Scientist: The target is a DUF86 domain-containing protein from Actinomyces, possibly just one domain of it: MRLTAYQLCQEALLHCERARRYAERDLSDPVVVDAIALRMAAMIDVLHRLPDSVRQECFGDEWGDIWGMRNRIVHGYMTVDPRVITLTVQQDLAQVEHEVRCWMQDHAQ

The starting binder is a nanobody, numbered sequentially along its chain: QVQLVESGGGLVQAGGSLRLSCAASGSKIIKKRVGWYRQAPGKQRELVAAIRKRKKQNYADSVKGRFTLSRDNAKNTVYLQMNSLKPEDTAVYYCNVVWFEYYWGQGTQVTVSS

Predicted structure:
Amino acid sequence: MRLTAYQLCQEALLHCERARRYAERDLSDPVVVDAIALRMAAMIDVLHRLPDSVRQECFGDEWGDIWGMRNRIVHGYMTVDPRVITLTVQQDLAQVEHEVRCWMQDHAQ
Amino acid sequence: QVQLVESGGGLVQAGGSLRLSCAASGSKIIKKRVGWYRQAPGKQRELVAAIRKRKKQNYADSVKGRFTLSRDNAKNTVYLQMNSLKPEDTAVYYCNVVWFEYYWGQGTQVTVSS
């Protein structure tokens, strides 16, 4: 049985929550930054499985930048600057959570 | 890759005006979140103003009513109009892209003399 869009949103938020918890640790530690990057990539992979219409409602034309981050982490074509990872988790992740939670609120099961 | 070039800084007397420019290449600025930050000697870099895709603009409290963001999508450029400048506005001003992607320029010096 395939996950519903609502269930995918729930799963993405679990990864998001772990990334935020890891960000409370020492960010100069490369293991911590790697763990954050993994959780962000996992979150983005789950969001990628959403129907296109749901991603459009949540993120609009800003989805491409989110997906670009996942590709940089997973494929290793570029060394991802740890500062970009930490800035992203500190400054951008909250808005991703907000948009996902807003969608879930509007479509509560 | 996106390149950002800031320009328009300089020396100005208190009460004066300057317009900073941030010219982008490698990507369309309309598709990015763009901000202006400043850093005075011995201080942390702080957000001055940002343009969001939904046209809602954020300004630091210290510059509200004096600074105005705008953009020219045809020139792929973002502007910061700074009016009623004060000595405490003296800093290096940086244009940057944010939102899962972070690029910074070299900055442009603004010096406001009393």

Where does it sit?

Colleague: On a mostly helical surface, where the target's acidic Asp61, Glu62, Asp65 and Asp92 lie near its hydrophobic Ile66, Met69, Val84, Leu87 and Val96. Basic residues in the binder's CDR1 and CDR2 loops meet some of the acids, while CDR3 aromatics cover the hydrophobic area. All the structures and effects here are computed predictions, so real binding could differ.

Scientist: Suppose the binder's Arg52 goes to Gly and Tyr102 to Trp.

Colleague: Arg52, in CDR2, grazes the target's Gln95. Tyr102, in CDR3, lies against Val84, Leu87, Thr88 and Asp92, and hydrogen-bonds to Asp92. The variant is predicted to bind worse, with no reliable pose. Trp may be too bulky there, or Gly may loosen CDR2.

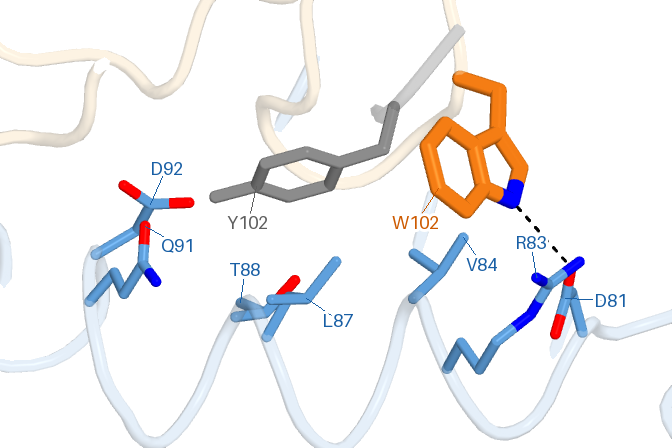
Tyr102 to Trp near the target's Val84, Leu87, Thr88 and Asp92, with the old side chain gray, the new one orange and target residues blue. Here and below, any dashes link polar atoms that lie close in one sampled model; the discussion ignores those that don't recur across predictions.

Scientist: What about Glu101 to Ser with Tyr102 to Asn?

Colleague: In CDR3, Glu101 sits close to the like charge of the target's Asp65, and Tyr102 covers Val84 and Leu87. The pair is predicted to be strongly deleterious, and its placement is uncertain. Removing a repulsion ought to help, so I suspect the loss of the ring, since Asn offers little hydrophobic surface.

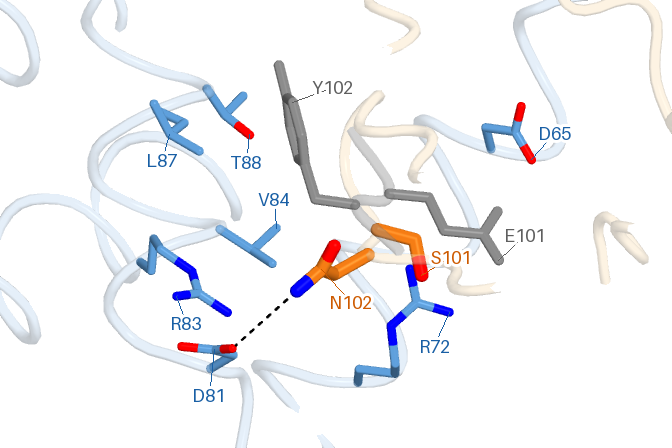
Glu101 to Ser and Tyr102 to Asn, with the target's Asp65, Arg72, Val84 and Leu87.

Scientist: And Arg33 to Tyr with Lys53 to Ser?

Colleague: Arg33, in CDR1, forms a salt bridge with the target's Glu62 and a hydrogen bond with Gln95. Lys53, in CDR2, rests on Asp61 and Glu62 and bonds to the Asp61 backbone. This variant is predicted to bind far worse, without a dependable pose. Taking two positive charges away from an acidic surface is a plausible cause.

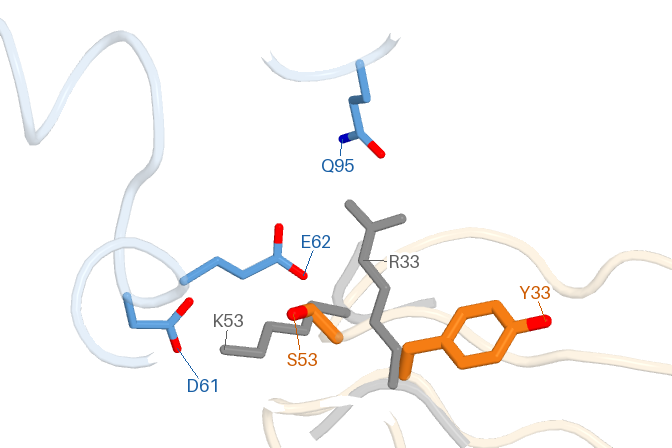
Arg33 to Tyr and Lys53 to Ser, overlaid on the parent pose by the target's Asp61, Glu62 and Gln95.

Scientist: How does Trp99 to Ile fare alongside Tyr102 to Asn?

Colleague: Trp99, in CDR3, spans the target's Glu62, Asp65, Ile66, Asp92, Gln95 and Val96, and hydrogen-bonds to the Glu62 backbone. Tyr102 covers Val84 and Leu87. Changing both is predicted to be highly deleterious. No trustworthy pose emerges, perhaps because two rings go at once, though their separate costs are unknown.

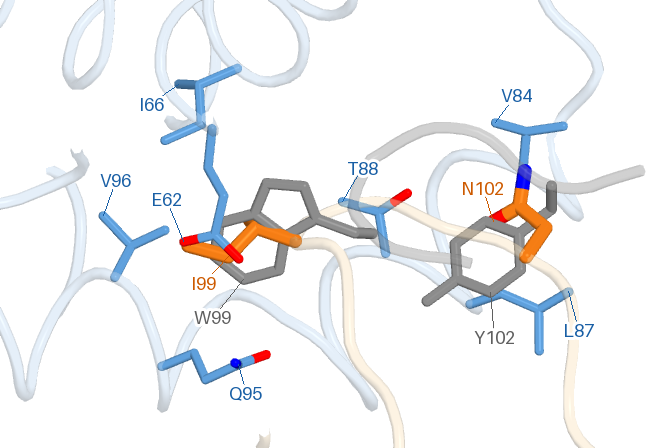
Trp99 to Ile and Tyr102 to Asn, beside the target's Glu62, Ile66, Val84 and Leu87.

Scientist: Take Phe100 to Lys, again with Tyr102 to Asn.

Colleague: Phe100, in CDR3, nestles among the target's Asp65, Ile66, Met69, Thr88, Asp92 and Val96, with backbone hydrogen bonds to Arg72 and Asp92. Tyr102 holds the neighboring patch. The variant is predicted to bind much worse and has no clear position. Burying Lys among hydrophobic residues should be costly, but Asn102 could also account for this.

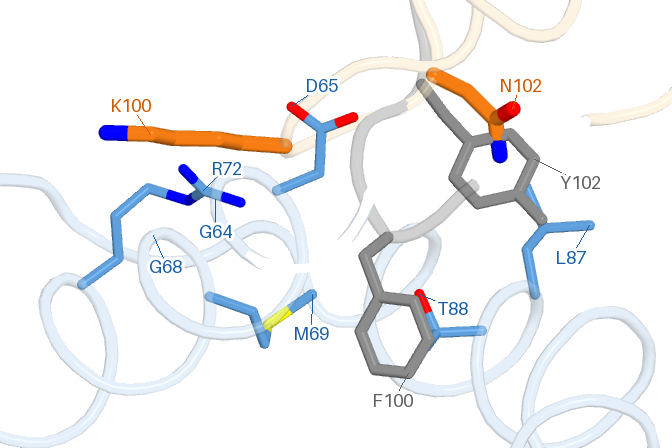
Phe100 to Lys and Tyr102 to Asn, overlaid on the parent pose near the target's Met69, Arg72 and Leu87.

Scientist: What if Phe100 goes to Leu, and Lys32 to Asp?

Colleague: Phe100 sits against the target's Ile66, Met69 and Val96, and Lys32, in CDR1, makes a salt bridge with Asp65. Together the mutations are predicted to be strongly deleterious, leaving the pose unresolved. Asp32 probably turns an attraction into a repulsion, and Leu may fill less space than Phe.

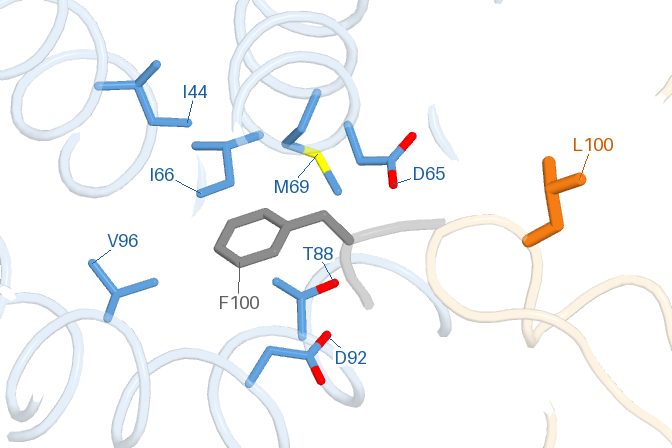
Phe100 to Leu, overlaid on the parent pose among the target's Ile66, Met69 and Val96.

Scientist: How about Lys53 to Tyr with Trp99 to Ile?

Colleague: Lys53 touches the target's Asp61 and Glu62, while Trp99 stretches from Glu62 to Val96. This variant is predicted to bind better, and it becomes the parent sequence. The pose shifts, leaving Tyr53 without a lasting contact and Ile99 against Asp65 and Asp92. The binder's Arg33 moves its salt bridge from Glu62 to Asp92, and framework Tyr37 gains a hydrogen bond to Asp92. Phe100 loses its backbone bond to Asp92, but Glu101 escapes the repulsion from Asp65. A smaller residue at 99 may permit this new seating, although neither mutation can take the credit alone.

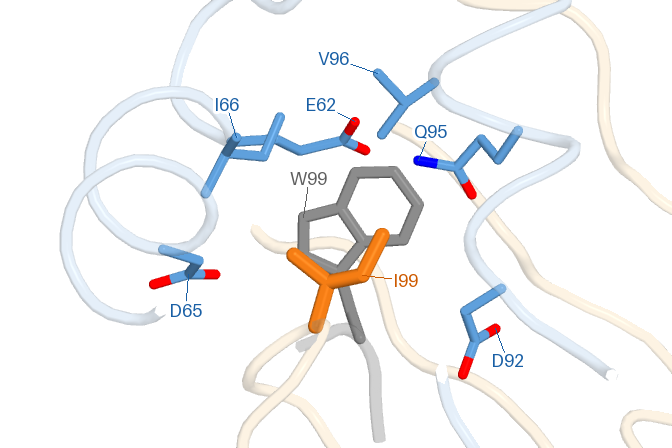
Trp99 to Ile, with the target's Glu62, Asp65, Ile66 and Asp92.

Scientist: From that parent, what do Asn58 to Ser and Val98 to Gly do?

Colleague: Asn58, in CDR2, hydrogen-bonds to the target's Gln95, and Val98, in CDR3, leans on Asp65. The pair is predicted to be beneficial, so both carry forward into a new parent sequence. Ser58 has no stable contact and Gly98 only brushes Asp65. The binder's Lys31 now meets Asp61, and Ile99 moves its packing from Asp65 to Gln95, while Glu101 comes near Asp65 again. Smaller side chains may let the loops settle, but the contacts don't clearly explain the gain.

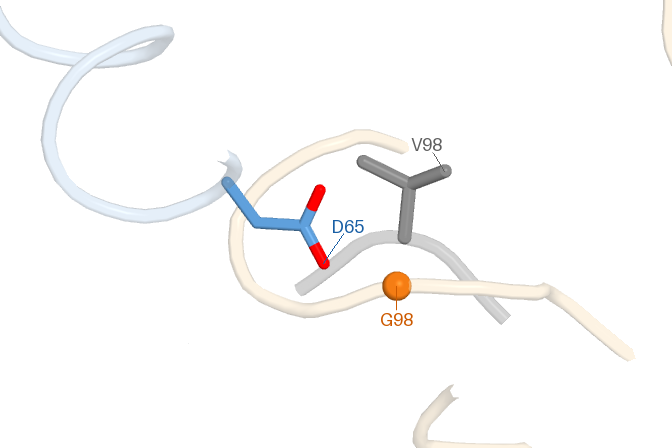
Val98 to Gly beside the target's Asp65.

Scientist: Consider Lys32 to Arg and Lys56 to Arg.

Colleague: Lys32 pairs with the target's Asp65, and Lys56, in CDR2, has no regular partner. The variant is predicted to bind far worse. Arg32 keeps the salt bridge and Arg56 stays free. Some packing appears elsewhere, but the binder's Tyr37 loses Asp92 and Arg33 loses its bond to Gln95. Those polar contacts may be worth more than the added packing.

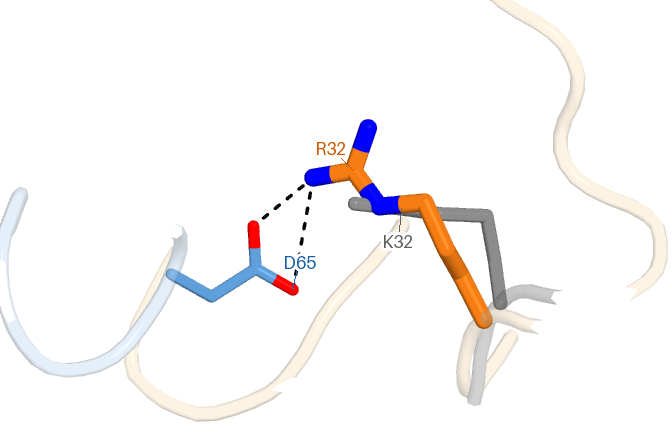
Lys32 to Arg facing the target's Asp65.

Scientist: And Lys32 to Arg with Ala50 to Ser?

Colleague: Lys32 has its bridge to Asp65, while Ala50, in CDR2, makes no consistent target contact. This combination is predicted to be strongly deleterious too. The bridge survives and Ser50 finds no partner, but Tyr37 and Arg33 lose the same contacts. That repetition suggests the larger Arg32 nudges the binder out of register, though it never appears alone.

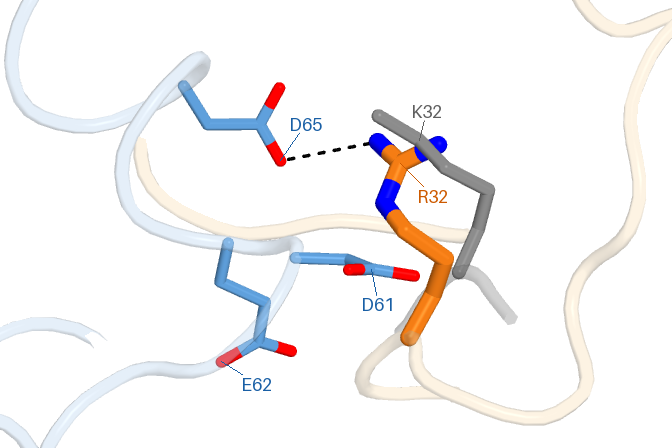
Lys32 to Arg near the target's Asp61, Glu62 and Asp65.

Scientist: What happens with Phe100 to Leu and Tyr102 to Ser?

Colleague: Phe100 now contacts the target's Ile66, Met69, Thr88, Asp92, Leu93 and Val96, and its backbone bonds to Arg72. Tyr102 covers Val84 and Leu87 and hydrogen-bonds to Thr88 and Asp92. The variant is predicted to bind much worse. Leu100 gives up Thr88, Leu93 and Arg72, and Ser102 bonds to Asp92 but leaves the hydrophobic pair. The pose moves, breaking the Arg33 and Tyr37 bonds to Asp92. The smaller side chains probably fill this surface too poorly.

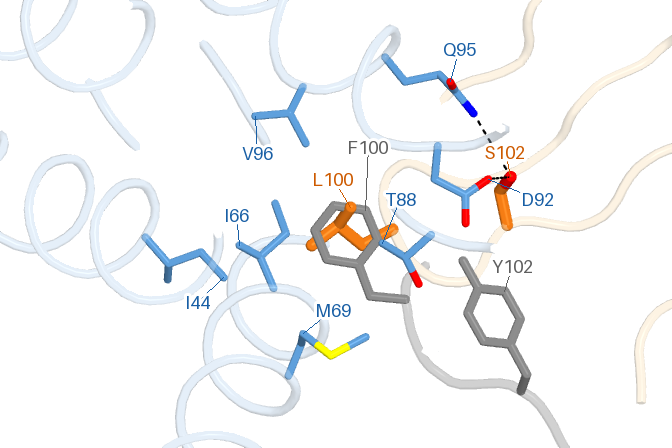
Phe100 to Leu and Tyr102 to Ser, with the target's Ile66, Met69, Thr88 and Asp92.

Scientist: Suppose Lys32 goes to Tyr and Tyr102 to Phe.

Colleague: Lys32 supplies the charge opposite the target's Asp65, and Tyr102 bonds to Thr88 and Asp92. The change is predicted to be highly deleterious, with no credible pose. Tyr32 cannot form a salt bridge and Phe102 lacks a hydroxyl, so either loss could be responsible.

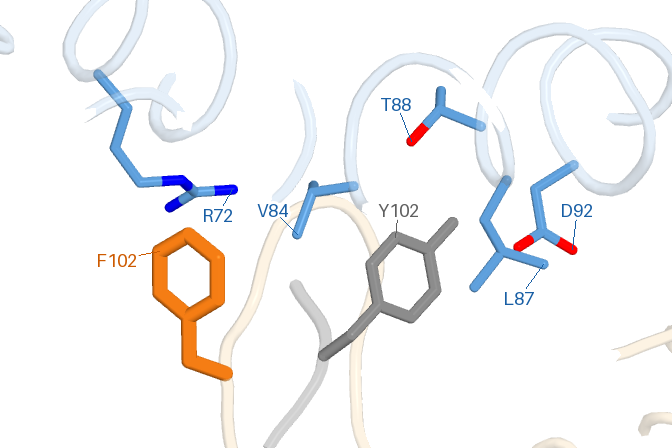
Tyr102 to Phe, overlaid on the parent pose by the target's Val84, Leu87, Thr88 and Asp92.

Scientist: What of Arg52 to Lys with Tyr102 to Arg?

Colleague: In this parent, Arg52 bridges the target's Glu62 and Glu99 and rests on Gln95, while Tyr102 covers Val84 and Leu87. This variant is predicted to bind far worse, and its docking is uncertain. Lys may not span two acids as Arg does, and Arg102 would bring a charge to a hydrophobic patch.

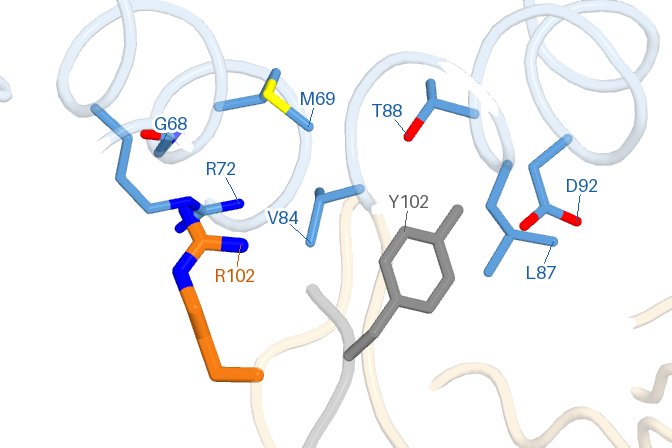
Tyr102 to Arg, overlaid on the parent pose near the target's Arg72, Val84, Leu87 and Asp92.

Scientist: And Arg33 to Gly together with Lys55 to Ile?

Colleague: Arg33 engages the target's Asp92 and Gln95, and Lys55, in CDR2, has a salt bridge with Glu99. The mutations are predicted to be strongly deleterious. Gly33 makes only a backbone bond to Glu62, and Ile55 settles against Gln95 and His98. The binder's Arg52 swaps Glu62 for Asp92, and Tyr37 loses Asp92. The new packing apparently cannot replace the lost charge pairs.

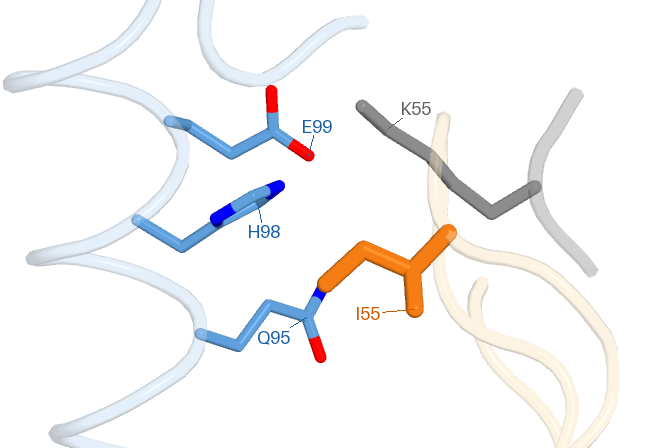
Lys55 to Ile by the target's Gln95, His98 and Glu99, with the old binder overlaid on the new pose.

Scientist: How does Lys55 to Gly with Tyr102 to Ser compare?

Colleague: Lys55 pairs with the target's Glu99, and Tyr102 touches Val84, Leu87, Thr88 and Asp92. The variant is predicted to bind much worse. Gly55 has no lasting contact, and Ser102 bonds to Asp92 and Gln95. The pose shifts, and Arg33 loses its bonds to both. As in the other Ser102 variant, hydrogen bonds seem a poor substitute for the ring.

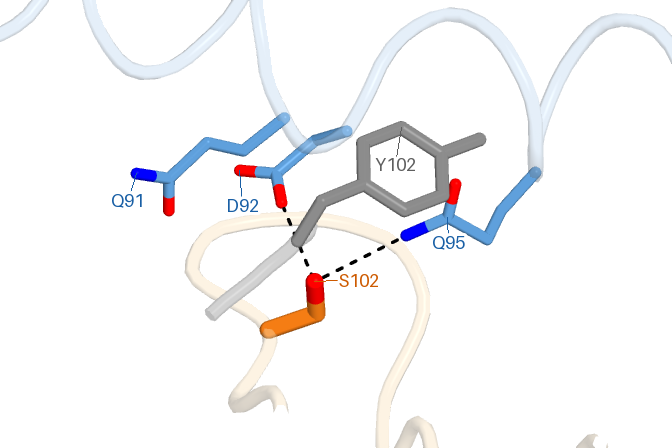
Tyr102 to Ser near the target's Gln91, Asp92 and Gln95, with the old binder overlaid on the new pose.

Scientist: What about Lys31 to Ile and Tyr53 to Phe?

Colleague: Lys31, in CDR1, lies against the target's Asp61, which Tyr53 only skims. The pair is predicted to be highly deleterious, with no reliable pose. Such light contacts don't explain so large a drop, though both mutations remove polar groups beside an acidic loop.

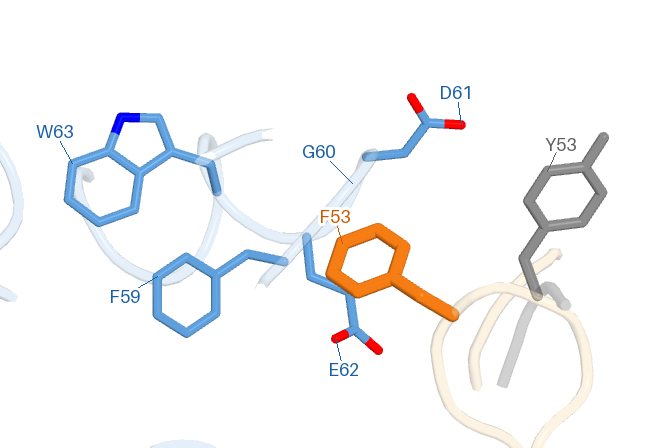
Tyr53 to Phe, overlaid on the parent pose near the target's Gly60, Asp61 and Glu62.

Scientist: Which design is best overall?

Colleague: The one carrying Lys53 to Tyr, Asn58 to Ser, Val98 to Gly and Trp99 to Ile. It is predicted to bind far better than the start, with moderate confidence in the interface: QVQLVESGGGLVQAGGSLRLSCAASGSKIIKKRVGWYRQAPGKQRELVAAIRYRKKQSYADSVKGRFTLSRDNAKNTVYLQMNSLKPEDTAVYYCNVGIFEYYWGQGTQVTVSS

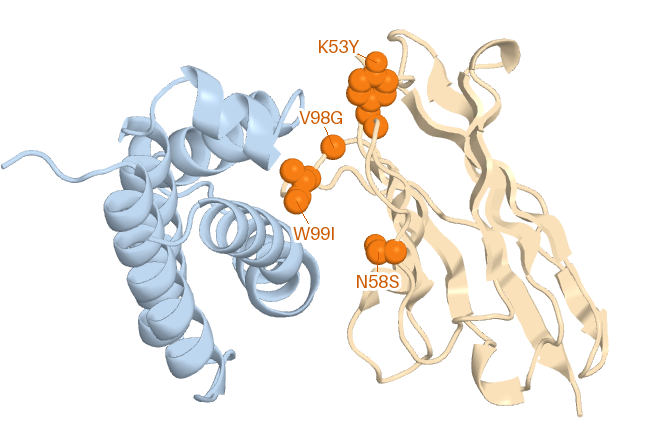
The final complex, with the target pale blue, the binder pale orange and side chains that differ from the start as orange spheres.

Scientist: So what does this target want from a binder?

Colleague: The predictions favor an aromatic core flanked by positive charges. The binder's Phe100 fills the area around the target's Ile66, Met69, Leu93 and Val96, while Tyr102 covers Val84 and Leu87 and bonds to Thr88 and Asp92. Around them, Lys32 pairs with Asp65, Arg33 with Asp92, Arg52 with Glu62 and Glu99, and Lys55 with Glu99. The framework contributes Tyr37 at Asp92, Leu47 at Gln91 and Trp104 at Leu87.

Smaller side chains at binder positions 58, 98 and 99, together with Tyr53, suit this arrangement. The predictions argue against replacing either core ring, stripping basic residues that face the target's acids, or assuming that Lys and Arg are interchangeable. Since the mutations all come in pairs, each single-position preference remains an inference.